Interviewer: The target is a DUF4286 domain-containing protein from Flavobacteriales, possibly just one domain of it. Its sequence is: MIYYNVTINIDQTVEQTWLSWMQNKHIAEVLATGLFQQARMVKIKTDQADGSTSYAVQYTADSMDDLDQYYREHAPRLREEGLQLFGDKMLAFRTELEHISDHYPQK
The binder is a nanobody, numbered straight along its chain. Its starting sequence is: QVQLVESGGGLVRTGGSLRLSCAASGSLSSDNYYKWYRQAPGLQREWIATIISEDYSRYASSVEGRFTGSRENEETVYLYLNNLEPEDTAVYYCEVYDLEASESYWGQGTQVTVSS

Predicted structure:
């Protein structure tokens, strides 16, 4: 199980449109590739002095092979879509996380 | 249903200017953005501009500094074409994406022809 985590810093002048685009279009397009089981979007609750806000979207892939296929076949066009809309107002940092373990409270 | 109509194309000399209009009618939500594209004969459609709000637009490098987009309201955008060259000859298309409806709508295009 691999988590493809995209952390996005978004400028306040485009944040509302970017949130709507992510939730109503872009995440669905990434999932439509068939290479991810689900996506989770969260807001990073850290105050930022420049008024920008950070978010994370975590896509769950079965394997690195599926994620590598996404990089080769889909990522360029899907990233270009965001660039055409938001340019340098949207900064993305991408990490690949390998699941190790989950832990739960004991009864 | 949303309909888009581009207008303002025509024949101009090199160095001339035109204003293209894109007008939407029908059930367009206020949560939207516009893009301009062009397609020259035998070439693929090329993105040239994005208009998100009255204060935010982006341009392809091939037209930056010469073309300016503006948004009058949710249903009307313009593209000002300045310092036109023969290679700007193309059919110009407008697209609106309705974020609430998750739908894309396209106009039929307007021809721009730049003569030497």
Where do the two meet?

Designer: On the target, a helix carrying T17, S20, W21, N24 and K25 lies beside a second helix ending in L83, Q84, L85 and F86. Loop residues T13, V14, G87 and K89 complete the site. It is a greasy patch with polar and positively charged edges. In the starting nanobody, CDR1 and CDR2 cover L85, F86 and V14, while CDR3 reaches S20, W21, N24 and K25.

Interviewer: How firmly is any of this known?

Designer: Every structure and every outcome here is a computer prediction of interface quality; no experiment stands behind them.

Interviewer: The first variant makes two CDR2 changes, I52L and Y56F. What do the old residues do?

Designer: I52 packs against T17, L85 and F86. Y56 packs against V14, F86 and K89, and its hydroxyl hydrogen-bonds to the backbone of F86. The variant scores above the starting design, so both changes stay and it becomes the reference. L52 keeps the old contacts and adds V14; F56 keeps the packing but gives up the hydrogen bond. A likely reason is that this greasy surface rewards hydrophobic contact enough to cover that loss, though the two changes aren't separated.

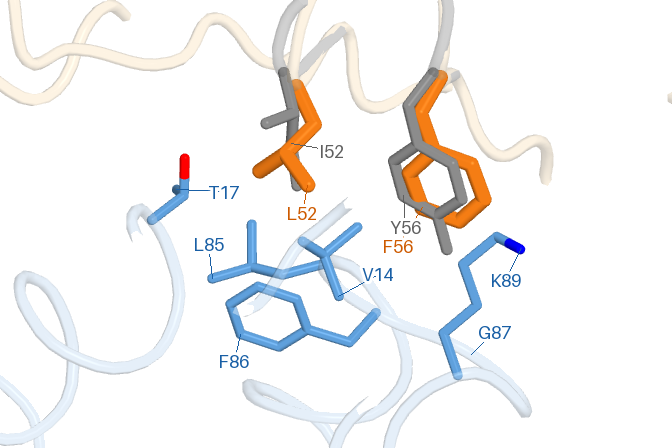
I52L and Y56F beside target residues V14, T17, L85, F86, G87 and K89, with old side chains gray, new ones orange and the target's blue. Only one of the repeated predictions is pictured each time, with dashes for its possible hydrogen bonds; the text follows the consensus of the predictions, so the two can differ.

Interviewer: Next come Y33E in CDR1 and L52S in CDR2.

Designer: Y33 packs on W21 and L85 and hydrogen-bonds to K25. L52 covers V14, T17, L85 and F86. With both replaced, the variant is predicted to bind far worse, and the reference stands. The model can't place the complex with confidence, so there are no new contacts to read. Glutamate could in principle pair with K25, but a charge and a small polar serine probably suit a greasy surface poorly.

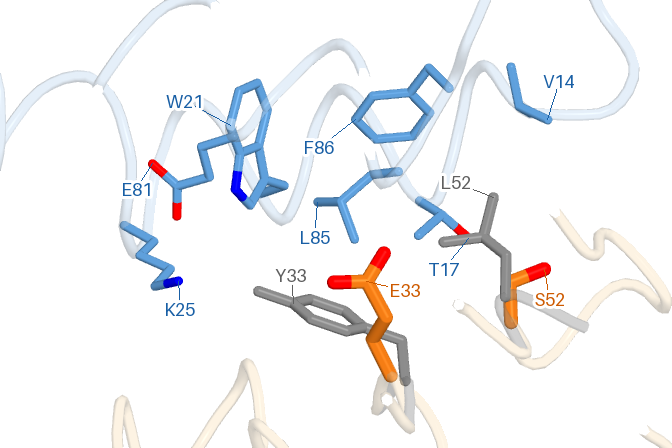
Y33E and L52S laid onto the reference's pose, near target residues V14, T17, W21, K25, E81, L85 and F86.

Interviewer: What if position 52 stays hydrophobic but grows? This variant has L52F, with K35H in CDR1.

Designer: K35 hydrogen-bonds to the target's Q84 and packs on L85, next to the area L52 covers. Predicted affinity is much lower, and neither change is kept. Again the pose is too uncertain to interpret. Phenylalanine may be too bulky for leucine's place, but losing the lysine could matter as much.

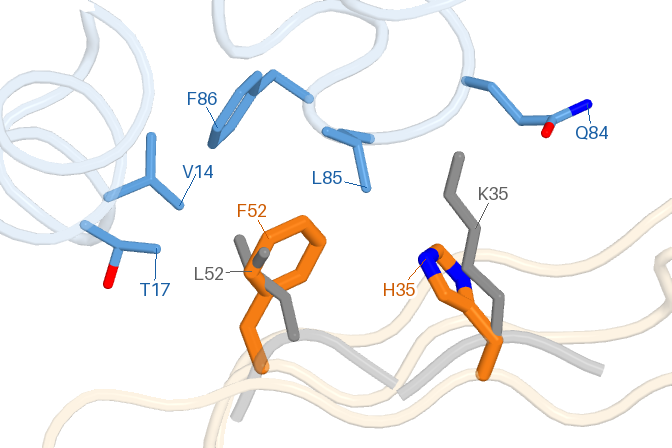
L52F and K35H near target residues V14, T17, Q84, L85 and F86.

Interviewer: And a still larger ring, L52W, together with T50N?

Designer: T50, also in CDR2, hydrogen-bonds to the backbone of Q84 and packs on L85. This variant falls far below the reference, which remains in place. No trustworthy arrangement emerges. Size at position 52 is a plausible problem once more, yet T50N is an equal suspect.

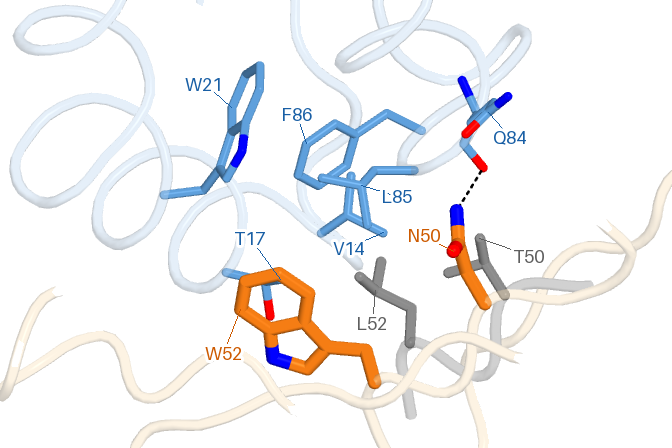
L52W and T50N near target residues V14, T17, W21, Q84, L85 and F86.

Interviewer: Now leave L52 alone and try Y33L with T50H.

Designer: That replaces the tyrosine at W21, L85 and K25, and the threonine at Q84 and L85. The modelled interaction gets much weaker, so both changes are dropped. The binding pose is lost to uncertainty. Leucine is greasy but has neither an aromatic ring nor a hydroxyl, which may be part of the cost; the histidine can't be ruled out.

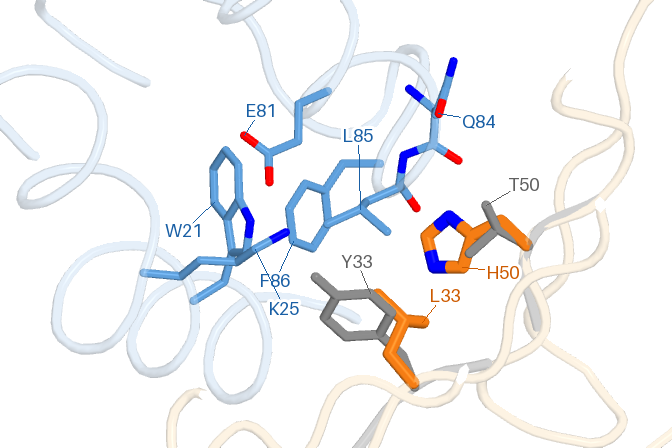
Y33L and T50H laid onto the reference's pose, near target residues W21, K25, E81, Q84, L85 and F86.

Interviewer: The next pair is R58N in CDR2 and S104A in CDR3.

Designer: R58 hydrogen-bonds to the backbone of L83 and packs on F86 and G87. S104 has no steady contact with the target. This variant is predicted to bind better, and it becomes the new reference with both changes. N58 hydrogen-bonds to the backbone of both L83 and Q84. Elsewhere, Y33 loses its bond to K25 and L52 its contact with L85. A short, uncharged amide may simply suit this spot better than a long, charged arginine.

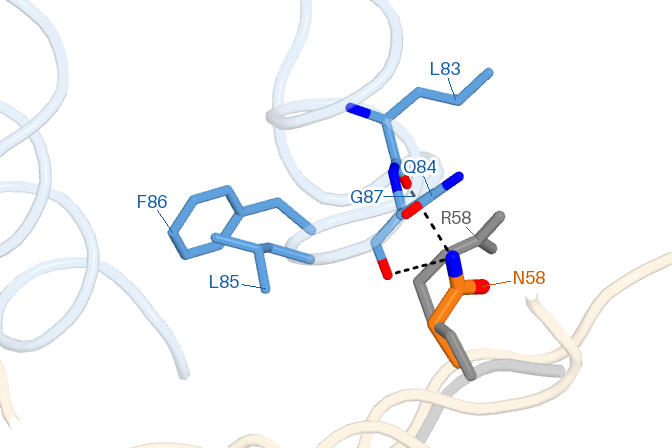
R58N near target residues L83, Q84, L85, F86 and G87.

Interviewer: Then K35N, plus a subtle one in CDR3, L99I.

Designer: K35 holds Q84 and L85, while L99 packs on S20 and W21. The variant scores below the reference, which is unchanged. N35 loses the bond to Q84 and only grazes L85, whereas I99 keeps its packing and adds N24. S102 also loses its hydrogen bond to the backbone of N24. The shorter side chain at 35 looks the likelier weakness, but that is an inference from a paired test.

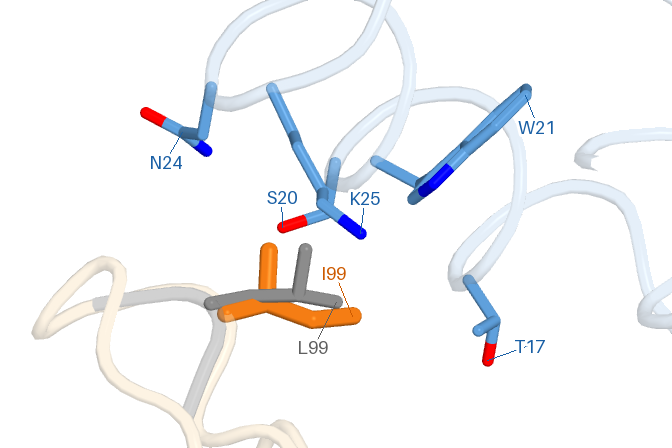
L99I near target residues T17, S20, W21, N24 and K25.

Interviewer: What about making that CDR3 tip more polar, with L99S and S102R?

Designer: L99 is the hydrophobic contact with S20 and W21; S102 hydrogen-bonds to the backbone of N24. Predicted affinity drops a long way, and the reference holds. R102 still makes the N24 bond, but S99 touches nothing steadily. Losing the greasy contact at W21 is the plainest explanation, even though L52 regains L85.

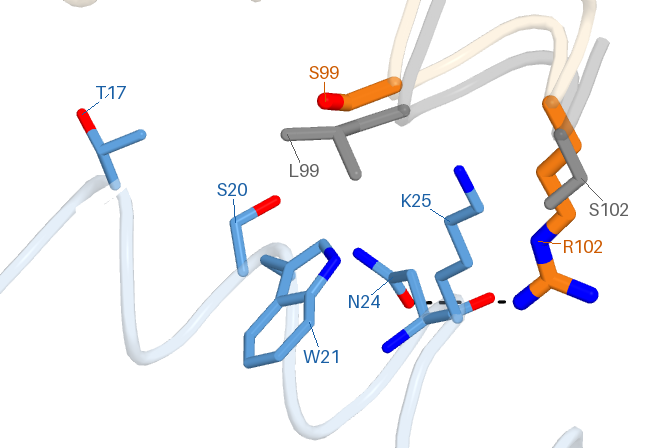
L99S and S102R near target residues T17, S20, W21, N24 and K25.

Interviewer: Here is a charge experiment: F56K in CDR2 and Y97E in CDR3.

Designer: F56 packs on V14, F86 and K89, and Y97 packs on K25. The result is level with the reference, so neither change is adopted. E97 forms a salt bridge with K25, a sensible match of opposite charges. K56 lets go of F86 and K89 and rests on T13 and V14. Nearby, S53 and E54 gain contacts with T17 or V14, while L52 loses T17 and S102 loses N24. Gains and losses may roughly cancel.

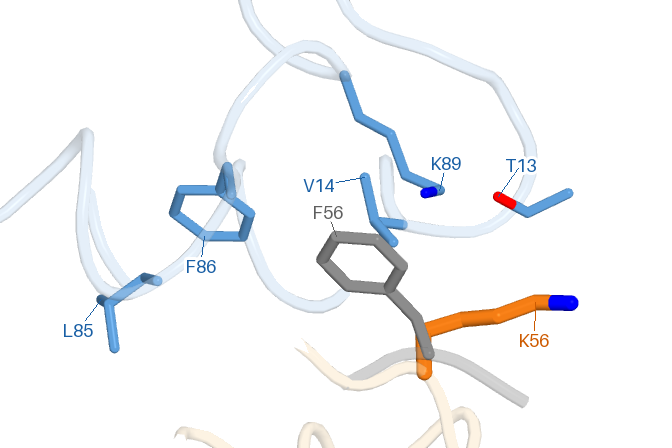
F56K near target residues T13, V14, L85, F86 and K89.

Interviewer: Y33L returns, this time with S102L.

Designer: In the current reference, Y33 packs on W21 and L85, and S102 bonds to the backbone of N24. The variant lands far below it and goes no further. L33 still reaches L85 but not W21; L102 packs on N24 without the hydrogen bond. Swapping an aromatic and a polar contact for plain greasy ones seems a poor trade here.

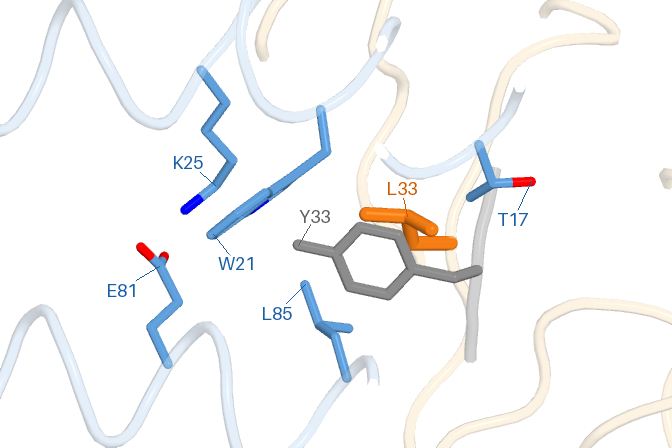
Y33L near target residues T17, W21, K25, E81 and L85.

Interviewer: Now two trims, D31G in CDR1 and T50S in CDR2.

Designer: D31 hydrogen-bonds to S20, and T50 holds the Q84 backbone and L85. There is essentially no difference in score, and the reference stays as it is. G31 makes no steady contact, but S50 preserves both of threonine's interactions, probably because it keeps the hydroxyl. L52 trades V14 for L85, and S102 loses its N24 bond. The D31 bond therefore looks dispensable in this setting.

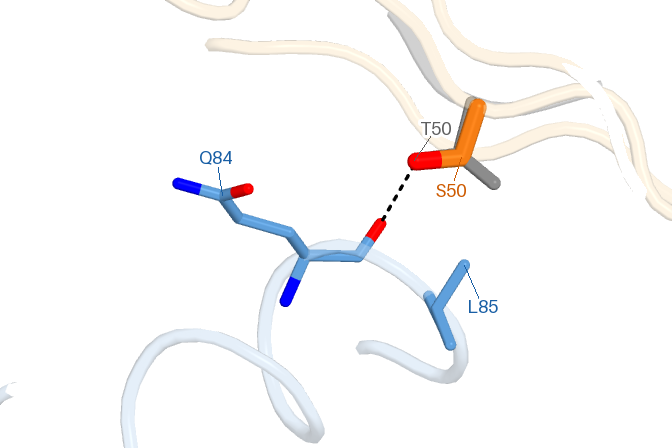
T50S near target residues Q84 and L85.

Interviewer: Next, two aromatics in CDR3: Y97F and L99F.

Designer: Y97 packs on K25, and L99 on S20 and W21. The modelled interaction gets far weaker; both changes are rejected. Yet F97 still packs on K25, and F99 even adds T17. S102 loses its bond to N24, but that happens in variants that hold level too. The contacts don't account for so large a fall; bulk at position 99 is only a possibility.

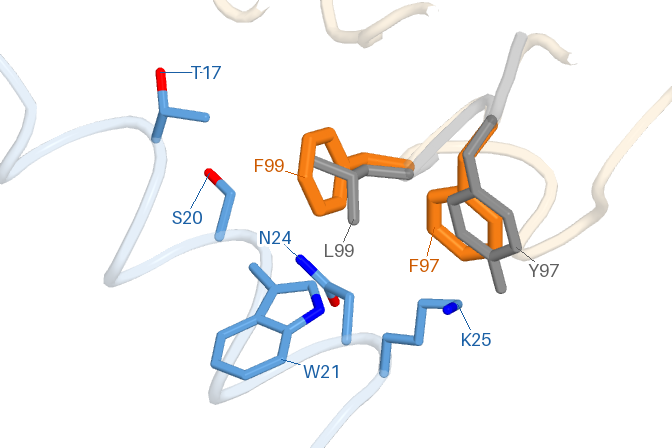
Y97F and L99F near target residues T17, S20, W21, N24 and K25.

Interviewer: And S53T with E100S?

Designer: Neither S53 in CDR2 nor E100 in CDR3 has a steady target contact. Even so, this variant scores above the reference and replaces it, carrying both changes forward. T53 just brushes T13 and T17, S100 remains free of the target, and L52 recovers L85. Those small shifts offer only a partial explanation.

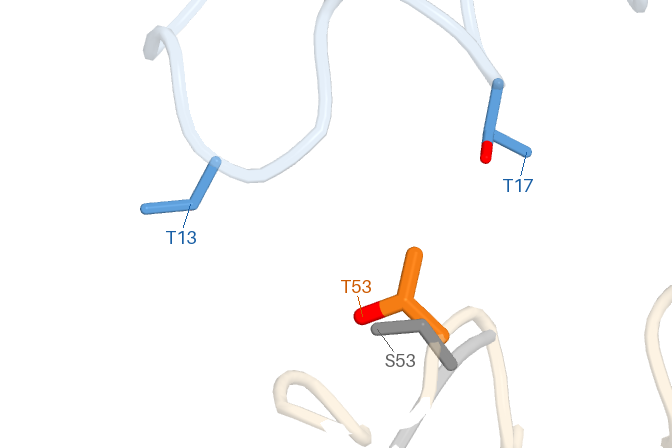
S53T near target residues T13 and T17.

Interviewer: What happens if arginine goes back in, as N58R, alongside Y97F?

Designer: N58 bonds to the backbone of L83 and Q84; Y97 packs on K25. The variant is predicted to bind worse, so asparagine and tyrosine stay. R58 keeps L83, loses Q84 and packs on F86 and G87. F97 still packs on K25, and L99 gains a bond from its own backbone to N24. More contacts don't bring a better score; asparagine's compact polarity may be what fits, though Y97F clouds the test.

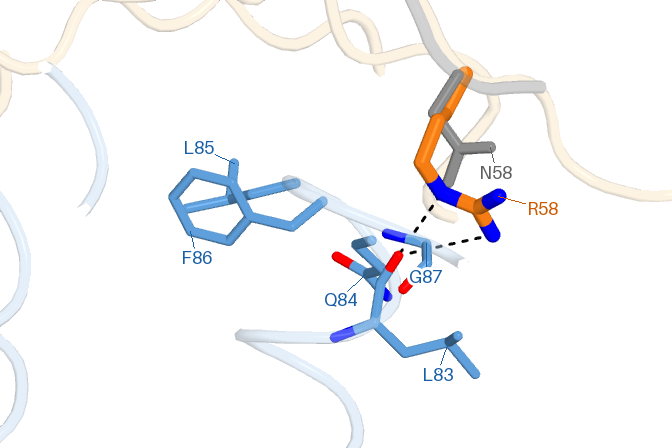
N58R near target residues L83, Q84, L85, F86 and G87.

Interviewer: Y33L appears once more, with L99N.

Designer: Y33 now packs on L85 alone, and L99 on S20 and W21. Predicted affinity is far lower, leaving the reference untouched. The model finds no reliable pose. Polar asparagine is a likely poor stand-in for leucine beside W21, but the two changes can't be untangled.

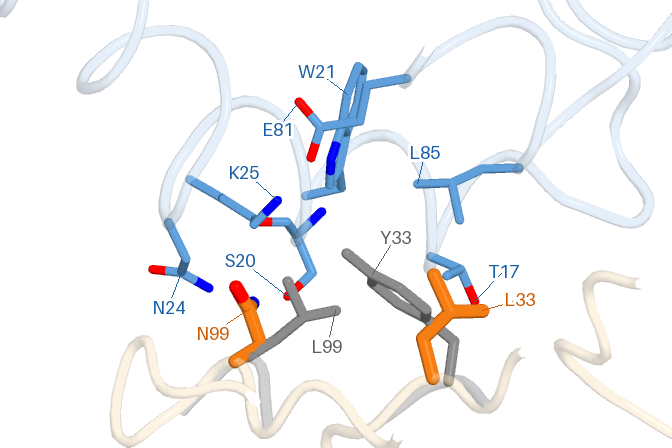
Y33L and L99N laid onto the reference's pose, near target residues T17, S20, W21, N24, K25, E81 and L85.

Interviewer: The last variant puts acid near K89: F56D, with D31E.

Designer: F56 packs on V14, F86 and K89; D31 bonds to S20. The variant scores far below the reference and is set aside. E31 keeps the S20 bond, and D56 does form a salt bridge with K89, but it loses F86. N58 also shifts its bonds from L83 and Q84 to the backbone of L85. One new charge pair probably doesn't repay the lost hydrophobic contact.

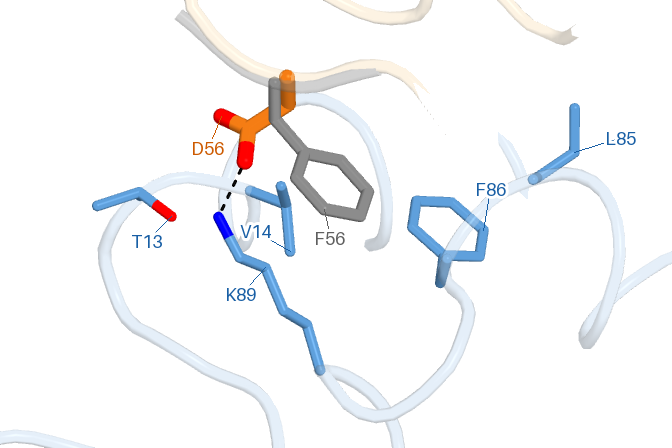
F56D near target residues T13, V14, L85, F86 and K89.

Interviewer: So which design finishes on top?

Designer: The one carrying I52L, S53T, Y56F, R58N, E100S and S104A. It is predicted to bind far better than the starting nanobody. Its sequence is: QVQLVESGGGLVRTGGSLRLSCAASGSLSSDNYYKWYRQAPGLQREWIATILTEDFSNYASSVEGRFTGSRENEETVYLYLNNLEPEDTAVYYCEVYDLSASEAYWGQGTQVTVSS

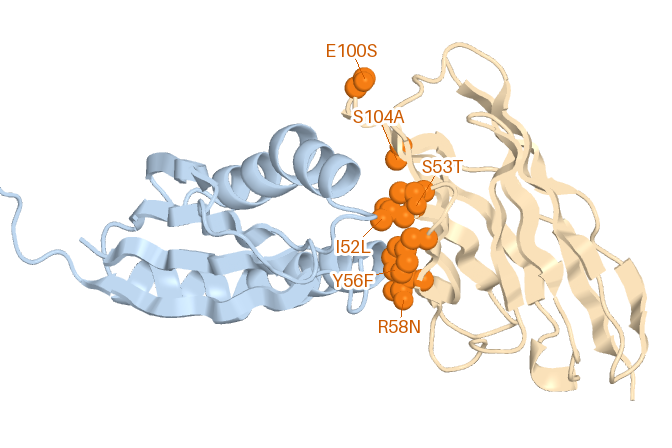
The whole final complex, target pale blue and nanobody pale orange, with the side chains that differ from the start as orange spheres.

Interviewer: What does this target want from a binder?

Designer: The predictions favor a greasy centre with well-placed polar contacts around it. Leucine suits position 52, over V14, T17, L85 and F86; serine, phenylalanine and tryptophan there all appear in variants that fall far behind. Leucine also suits 99, against S20 and W21, where isoleucine, serine, phenylalanine and asparagine all sit in losing pairs. Keep tyrosine at 33: glutamate and leucine never succeed there.

Around that core, keep lysine at 35 for Q84 and L85, and a small hydroxyl residue at 50, where serine holds level with threonine. Asparagine at 58 is favored over arginine for the backbone of L83 and Q84. Phenylalanine works at 56; lysine is tolerated alongside Y97E, but aspartate looks risky despite K89. At 97, tyrosine is the safe choice, and glutamate is a reasonable partner for K25.

Avoid extra bulk or polarity in the greasy centre, and don't judge a change by its contact count. Nearly all these changes came in pairs, so the lessons for single positions remain tentative.